Target: Putative transcriptional regulator, from unclassified Caudoviricetes: MKKMQRGERAEMLIDGAIRVIAKNGWDNLTRELVATECGVATGTVSFAFGTMEKLRDALITHAIERHTESDTMLHIIGKGLASGNEIARNAPADVKQAALNQLM
Starting binder, a 75-residue minibinder: MSLAEKREKLKEETNKWIEKVMKADSEEEKERIRSEGEKYIAELLEKLFGKPGLSDAKKKEIKKVIAVVVADLIQ
Every binding effect described here is computed, judged from how a structure prediction model rated the interface, and the structures are predicted too; nothing was measured.

Q: The first current lead is the starting binder. Any binding penalty from Val65→Tyr, in helix 3?

A: Yes, a large predicted penalty, so the starting binder remains the current lead. Val65 sits among the target's Leu81, Ala82, Leu100 and Leu103, a greasy setting that suits a small, nonpolar side chain. Tyrosine is much bulkier and carries a polar hydroxyl, so it probably fits poorly there. The variant's modelled placement is too uncertain to read new contacts from.

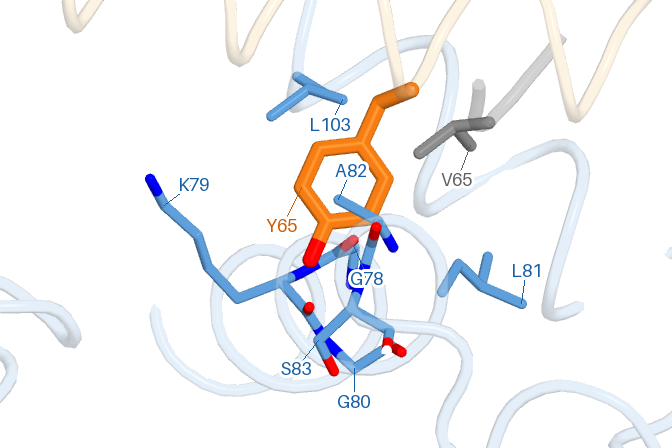
Val65→Tyr laid onto the earlier design's pose, with the old side chain gray, the new one orange and target residues including Leu81, Ala82 and Leu103 blue. In every panel, a dashed line is a polar contact in that particular model; some don't hold up in repeat predictions, and the text doesn't count them.

Q: How does Lys11→Ser, in helix 1, change affinity for the target?

A: It probably lowers it, and by a lot; the lead is unchanged. Lys11 lies against the target's Met104, where the long carbon part of its side chain can make nonpolar contact. Serine is short and polar, so it likely gives up most of that contact. The model doesn't settle on a dependable pose for the variant, so this remains an inference from what Lys11 was doing.

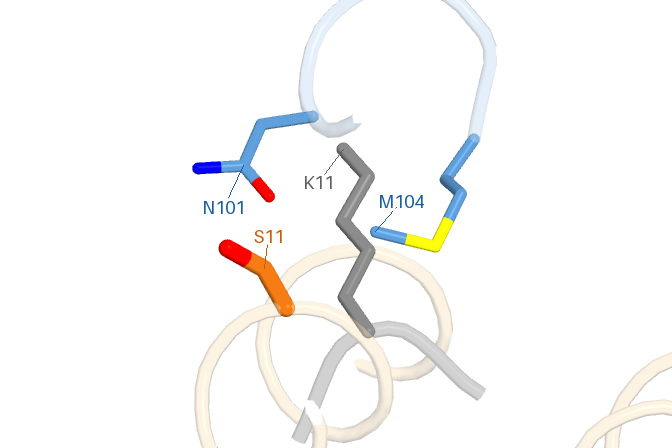
Lys11→Ser, with target residues Asn101 and Met104.

Q: How would binding to the target shift if the binder took on Glu61→Ser, in helix 3?

A: It would probably weaken greatly, and Glu61 stays in the lead. Glu61 forms a salt bridge with the target's Lys79 and also touches Ala82 and Leu103. Its one awkward neighbor is the target's Asp27, which is negative too. Serine would remove that repulsion, but it has no charge to offer Lys79, and the lost attraction probably matters more. No reliable new contacts can be read.

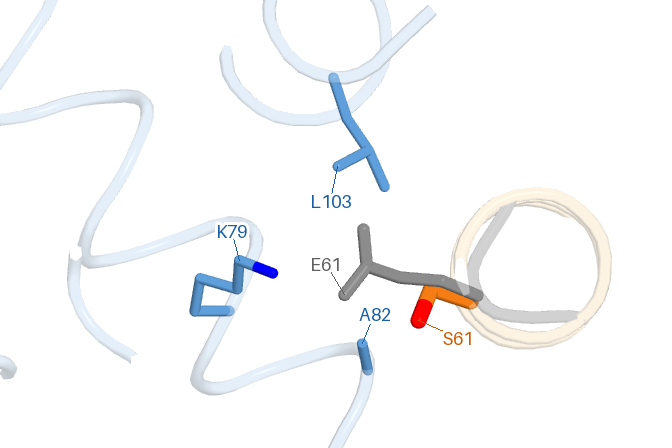
Glu61→Ser, with target residues Lys79, Ala82 and Leu103.

Q: Would the Val69→Ala variant, changed in helix 3, bind the target less well than the current lead?

A: Yes, far less well by prediction, so the lead keeps Val69. This valine rests against the target's Leu100 and the side chain of Lys96. Alanine is nonpolar as well, but smaller, and probably leaves part of that surface uncovered. The variant's pose is too unsure to show what replaces the contact.

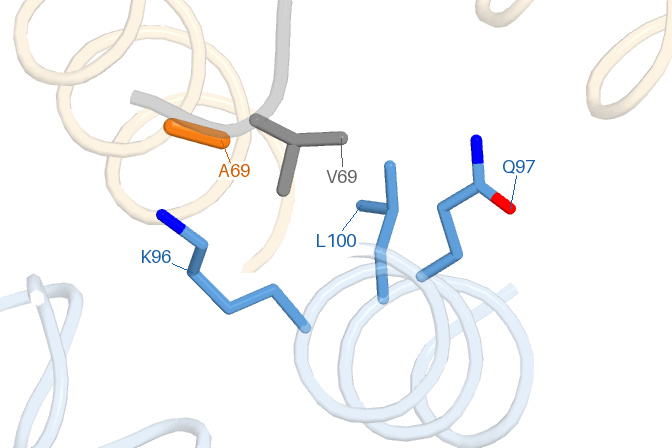
Val69→Ala, with target residues Lys96, Gln97 and Leu100.

Q: Would you be so kind as to tell me whether the Glu61→Arg variant of this binder binds the target more tightly or more loosely than the current lead does?

A: Much more loosely, the model predicts, and the lead is retained. Position 61 faces the target's Lys79, which Glu61 engages through a salt bridge. Arginine reverses the charge, likely turning attraction into repulsion. It could in principle suit nearby Asp27, yet the prediction gives no sign that this compensates. The modelled interface is not settled enough to trace further.

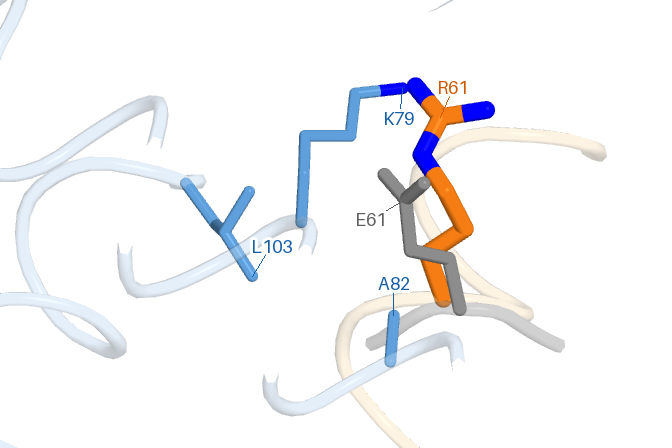
Glu61→Arg, with target residues Lys79, Ala82 and Leu103.

Q: Would you expect Val69→Phe to destabilise the binder–target complex?

A: Yes, the complex is likely destabilised, and severely; Val69 stays. Here the side chain against the target's Lys96 and Leu100 grows instead of shrinking. Phenylalanine is nonpolar, so polarity isn't the obvious problem. Its bulk is the likelier one, which suggests a site that valine fills about right. That reading is tentative, since the variant has no dependable predicted pose.

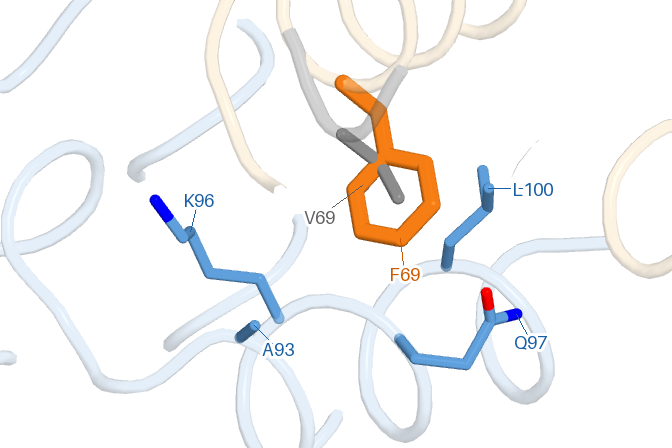
Val69→Phe, with target residues Ala93, Lys96, Gln97 and Leu100.

Q: Any binding penalty from Ile66→Ser, in helix 3?

A: Yes, a large one is predicted, so the lead does not change. Ile66 presses against the target's Leu100, one nonpolar side chain on another. Serine is smaller and polar, and would likely be a poor partner for leucine. What the altered helix would touch instead can't be told from the uncertain model.

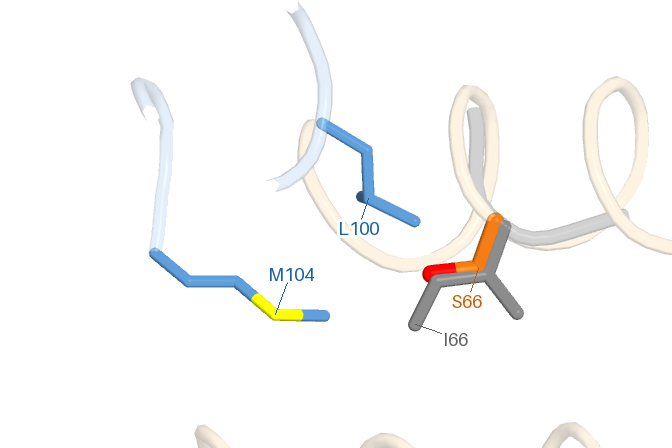
Ile66→Ser, with target residues Leu100 and Met104.

Q: How does Ile62→Gln, in helix 3, change affinity for the target?

A: It probably lowers it sharply, and Ile62 is kept. Ile62 covers the target's Leu103 and Met104 near the end of the target chain. Glutamine is roughly similar in size but polar, so the likely cost is placing an amide against two nonpolar side chains. Again, the prediction supplies no trustworthy replacement contacts.

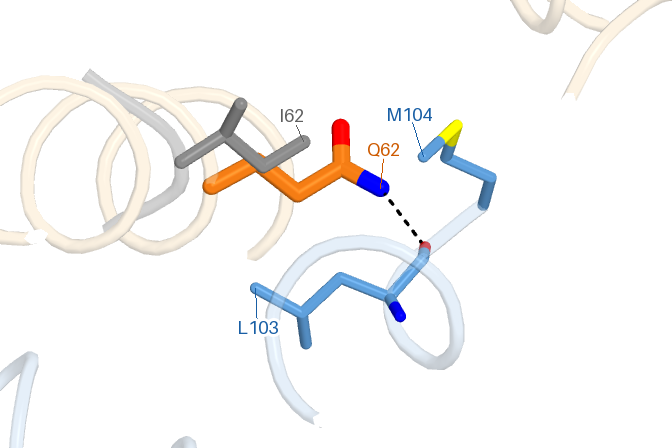
Ile62→Gln, with target residues Leu103 and Met104.

Q: How would binding to the target shift if the binder took on Asn15→Ile/Ile18→Ala, both in helix 1?

A: It would probably weaken a great deal; neither substitution is adopted. In the lead, Asn15 only grazes the target's Asn101, and Ile18 has slight contact with Gln97 and Leu100. The pair puts a nonpolar side chain near a polar asparagine and trims another beside leucine. Either change could contribute, but made together they can't be separated, and such light contacts don't readily explain so large a predicted loss.

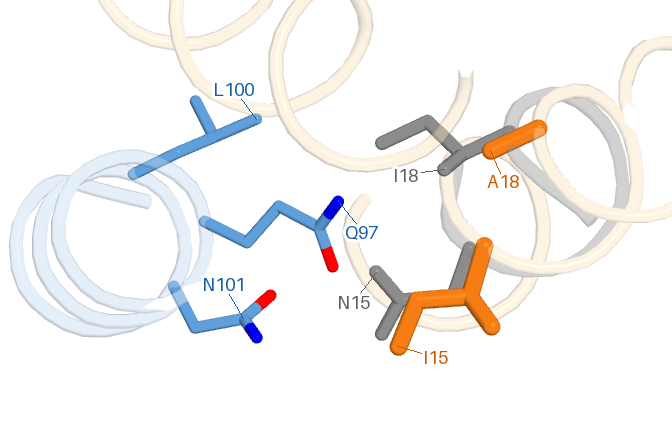
Asn15→Ile/Ile18→Ala laid onto the earlier design's pose, with target residues Gln97, Leu100 and Asn101.

Q: Would the Asp72→Trp variant, changed in helix 3, bind the target less well than the current lead?

A: Yes, far less well, according to the prediction, and Asp72 remains. Asp72 makes a salt bridge with the target's Lys96. Tryptophan is large and uncharged, so it can't replace that ionic attraction, and its size may add trouble. The model is too unsure of the variant's pose to separate those two effects.

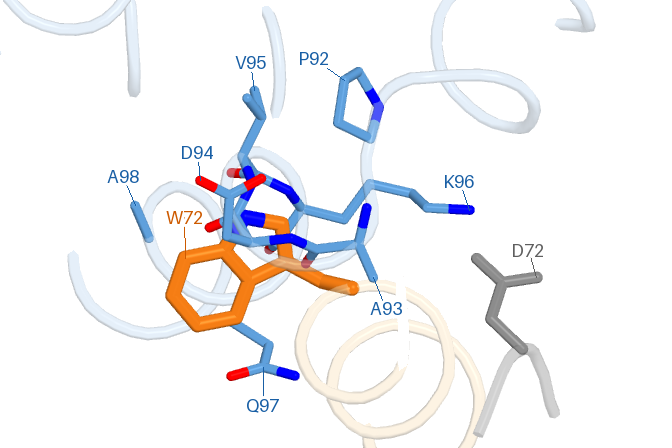
Asp72→Trp laid onto the earlier design's pose, with target residues including Ala93, Lys96 and Gln97.

Q: Would you be so kind as to tell me whether the Thr14→Asp variant of this binder, changed in helix 1, binds the target more tightly or more loosely than the current lead does?

A: Much more loosely, by the model's estimate, so Thr14 stays for now. Thr14 touches the target's Met104. Aspartate is close to threonine in size but brings a negative charge, which a nonpolar methionine side chain does little to offset. That mismatch is the likeliest reason, though the variant's contacts can't be read with any assurance.

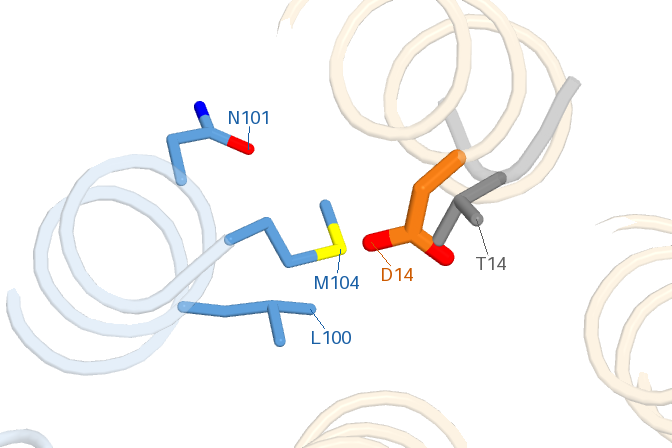
Thr14→Asp, with target residues Leu100, Asn101 and Met104.

Q: Would you expect Asp72→Asn to destabilise the binder–target complex?

A: Yes, the complex is likely destabilised, again by a wide margin, and the lead keeps Asp72. Asparagine is nearly the same size as aspartate but neutral. The salt bridge to the target's Lys96 therefore can't survive as such. With size almost constant, lost charge is the natural inference, although the unreliable pose prevents a direct check.

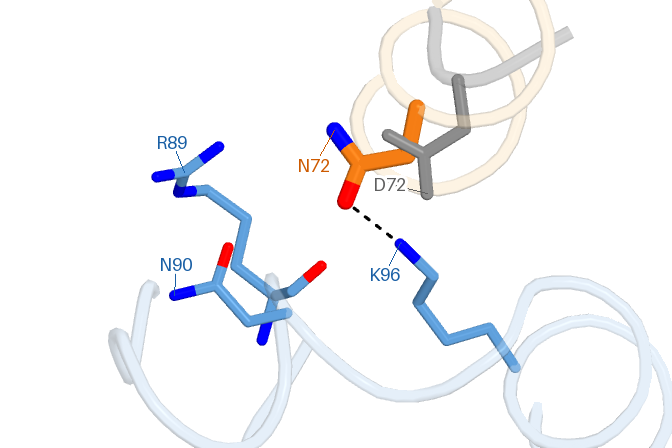
Asp72→Asn, with target residues Arg89, Asn90 and Lys96.

Q: Any binding penalty from Ile18→Val, in helix 1?

A: Yes, a clear predicted penalty, though not one of the largest; Ile18 is retained. The pose is readable this time. Ile18 has light contact with the target's Gln97 and Leu100, while Val18 keeps only the touch on Gln97. Valine is slightly smaller, so the likely cause is reduced nonpolar reach toward Leu100.

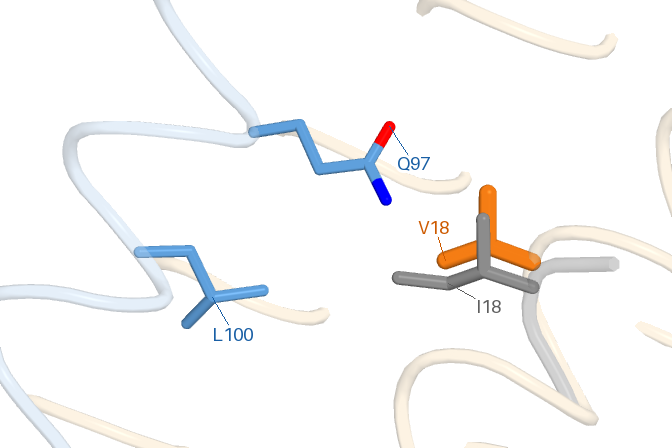
Ile18→Val, with target residues Gln97 and Leu100.

Q: How does Val68→Ile, in helix 3, change affinity for the target?

A: It probably raises it, so the variant with Ile68 becomes the current lead. Val68 makes only marginal contact with the target's Leu81 and Arg89. Ile68 sits firmly against both, and Asp72 now also touches Arg89. The extra carbon of isoleucine probably fills space that valine leaves open.

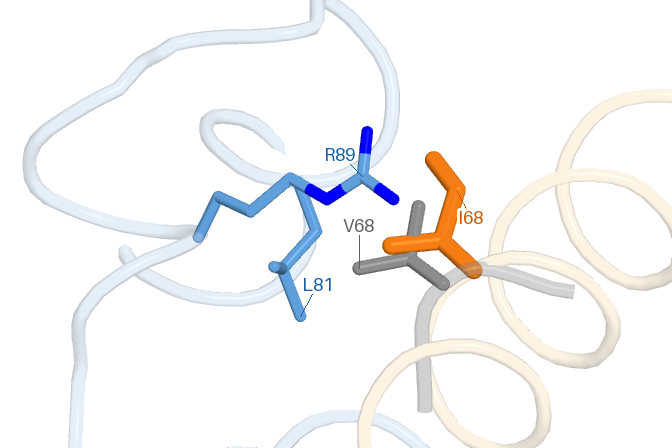
Val68→Ile, with target residues Leu81 and Arg89.

Q: With Ile68 in place, how would binding to the target shift if the binder took on Leu10→Asn, in helix 1?

A: It would probably weaken greatly, so Leu10 stays. Leu10 lies on the target's Met104, and Asn10 keeps no steady contact with the target. Other contacts go as well: Asn15's hydrogen bond to Asn101, Glu61's contact with Leu103, and Lys64's hydrogen bond to the backbone of Ala82. A polar side chain is likely a poor match for Met104, and the wider losses suggest the interface loosens beyond that point.

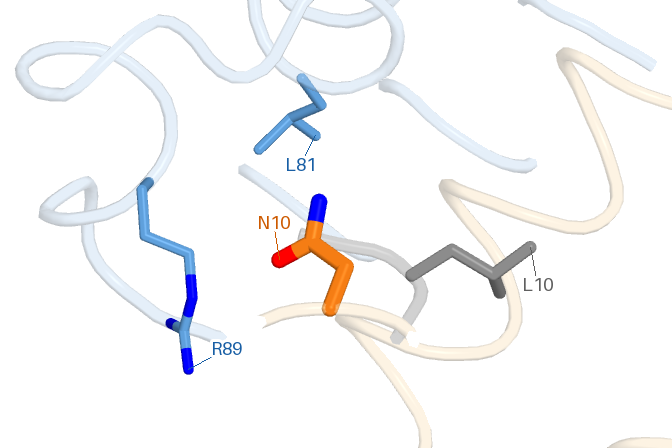
Leu10→Asn, with the old binder laid onto the new pose and target residues Leu81 and Arg89.

Q: Would the Leu10→Glu variant bind the target less well than the current lead?

A: Yes, less well by prediction, though the drop is smaller than the largest ones; the lead stands. Glu10 also loses steady contact with the target's Met104, plausibly because a charged side chain suits it badly. Asn15's hydrogen bond to Asn101 disappears, along with Glu61's contact with Leu103 and Lys64's with Ala82. Val69 gains contact with Gln97, which evidently doesn't make up the difference.

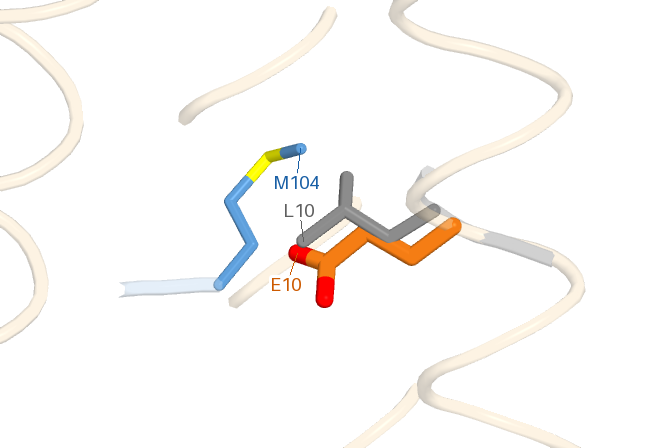
Leu10→Glu, with target residue Met104.

Q: Would you be so kind as to tell me whether the Val65→Phe variant of this binder binds the target more tightly or more loosely than the current lead does?

A: Much more loosely, the prediction says, and Val65 is kept. Phenylalanine lacks tyrosine's hydroxyl, so polarity can't be the whole problem at this position. Bulk is the feature both aromatic substitutions share, and it probably crowds the space by the target's Leu81, Ala82, Leu100 and Leu103. The uncertain pose leaves that as an inference.

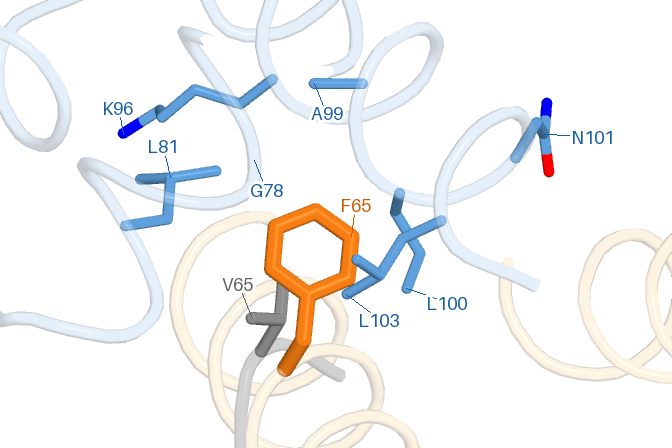
Val65→Phe laid onto the earlier design's pose, with target residues including Leu81, Leu100 and Leu103.

Q: Would you expect Thr14→Val to destabilise the binder–target complex?

A: No, the complex is likely stabilised, and Val14 joins Ile68 in the new current lead. Residue 14 touches the target's Met104 both before and after, so the list of contacts alone doesn't explain the gain. Valine is close to threonine in size but has a methyl group in place of the hydroxyl, and probably suits methionine better for that reason.

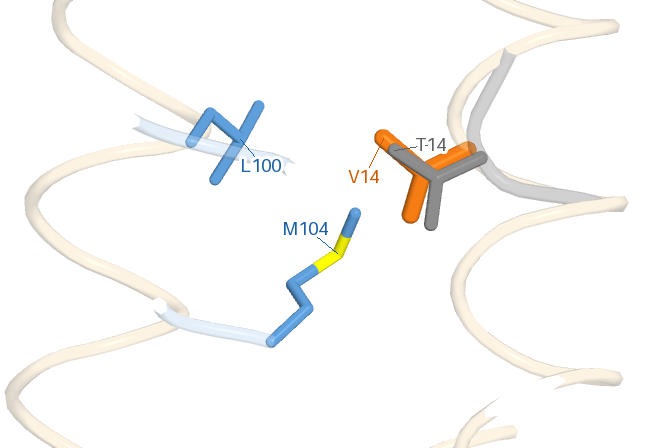
Thr14→Val, with target residues Leu100 and Met104.

Q: Any binding penalty from Trp17→Phe/Ala57→Lys, in helices 1 and 3?

A: None; a bonus is predicted, and both substitutions enter the lead. Residue 17 has no steady contact with the target before or after. Lys57 newly grazes the target's Asp27, an opposite charge, but also Lys79, a like one. Elsewhere Val69 gains Gln97, while Asn15's hydrogen bond to Asn101 and Lys64's to the backbone of Ala82 are lost. This mixed picture doesn't explain the gain, and neither substitution can be credited alone.

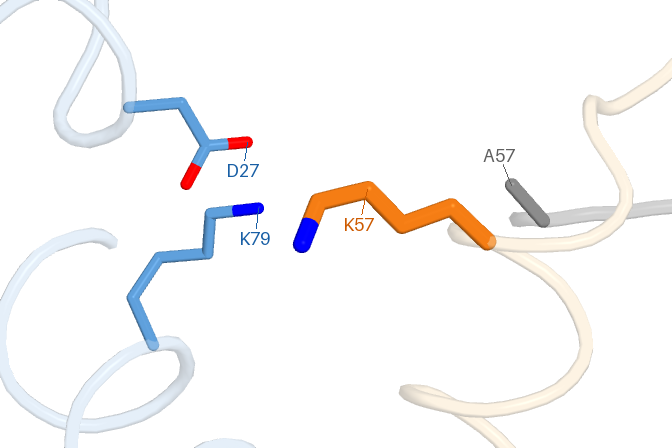
The Ala57→Lys part of the variant, with target residues Asp27 and Lys79.

That last variant is the best design overall, predicted to bind far better than the starting binder. It carries Val14, Phe17, Lys57 and Ile68: MSLAEKREKLKEEVNKFIEKVMKADSEEEKERIRSEGEKYIAELLEKLFGKPGLSDKKKKEIKKVIAIVVADLIQ

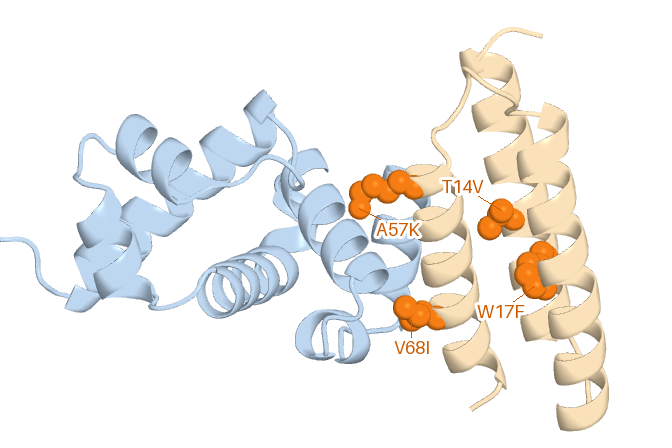
The whole final complex, with the target pale blue, the binder pale orange and the side chains that differ from the start shown as orange spheres.

Q: What does this target want from a binder?

A: The predictions favor a nonpolar strip flanked by well-placed charges. On helix 1, Leu10 and Val14 meet the target's Met104, where the polar or charged replacements tried are disfavored; Lys11 also lies there, and shortening it to serine costs heavily. Ile18 appears worth keeping at full size. On helix 3, Ile62 and Ile66 should stay nonpolar against Leu103, Met104 and Leu100. Val65 and Val69 call for a modest size: aromatics do badly at both, and alanine does at 69. Position 68 favors isoleucine over valine, against Leu81 and Arg89. Negative charge belongs at Glu61, facing Lys79, and at Asp72, facing Lys96 and, in the final model, Arg89; neutral replacements fail at both, as does reversed charge at 61. The benefit of Phe17 with Lys57 remains a joint one, its source unresolved.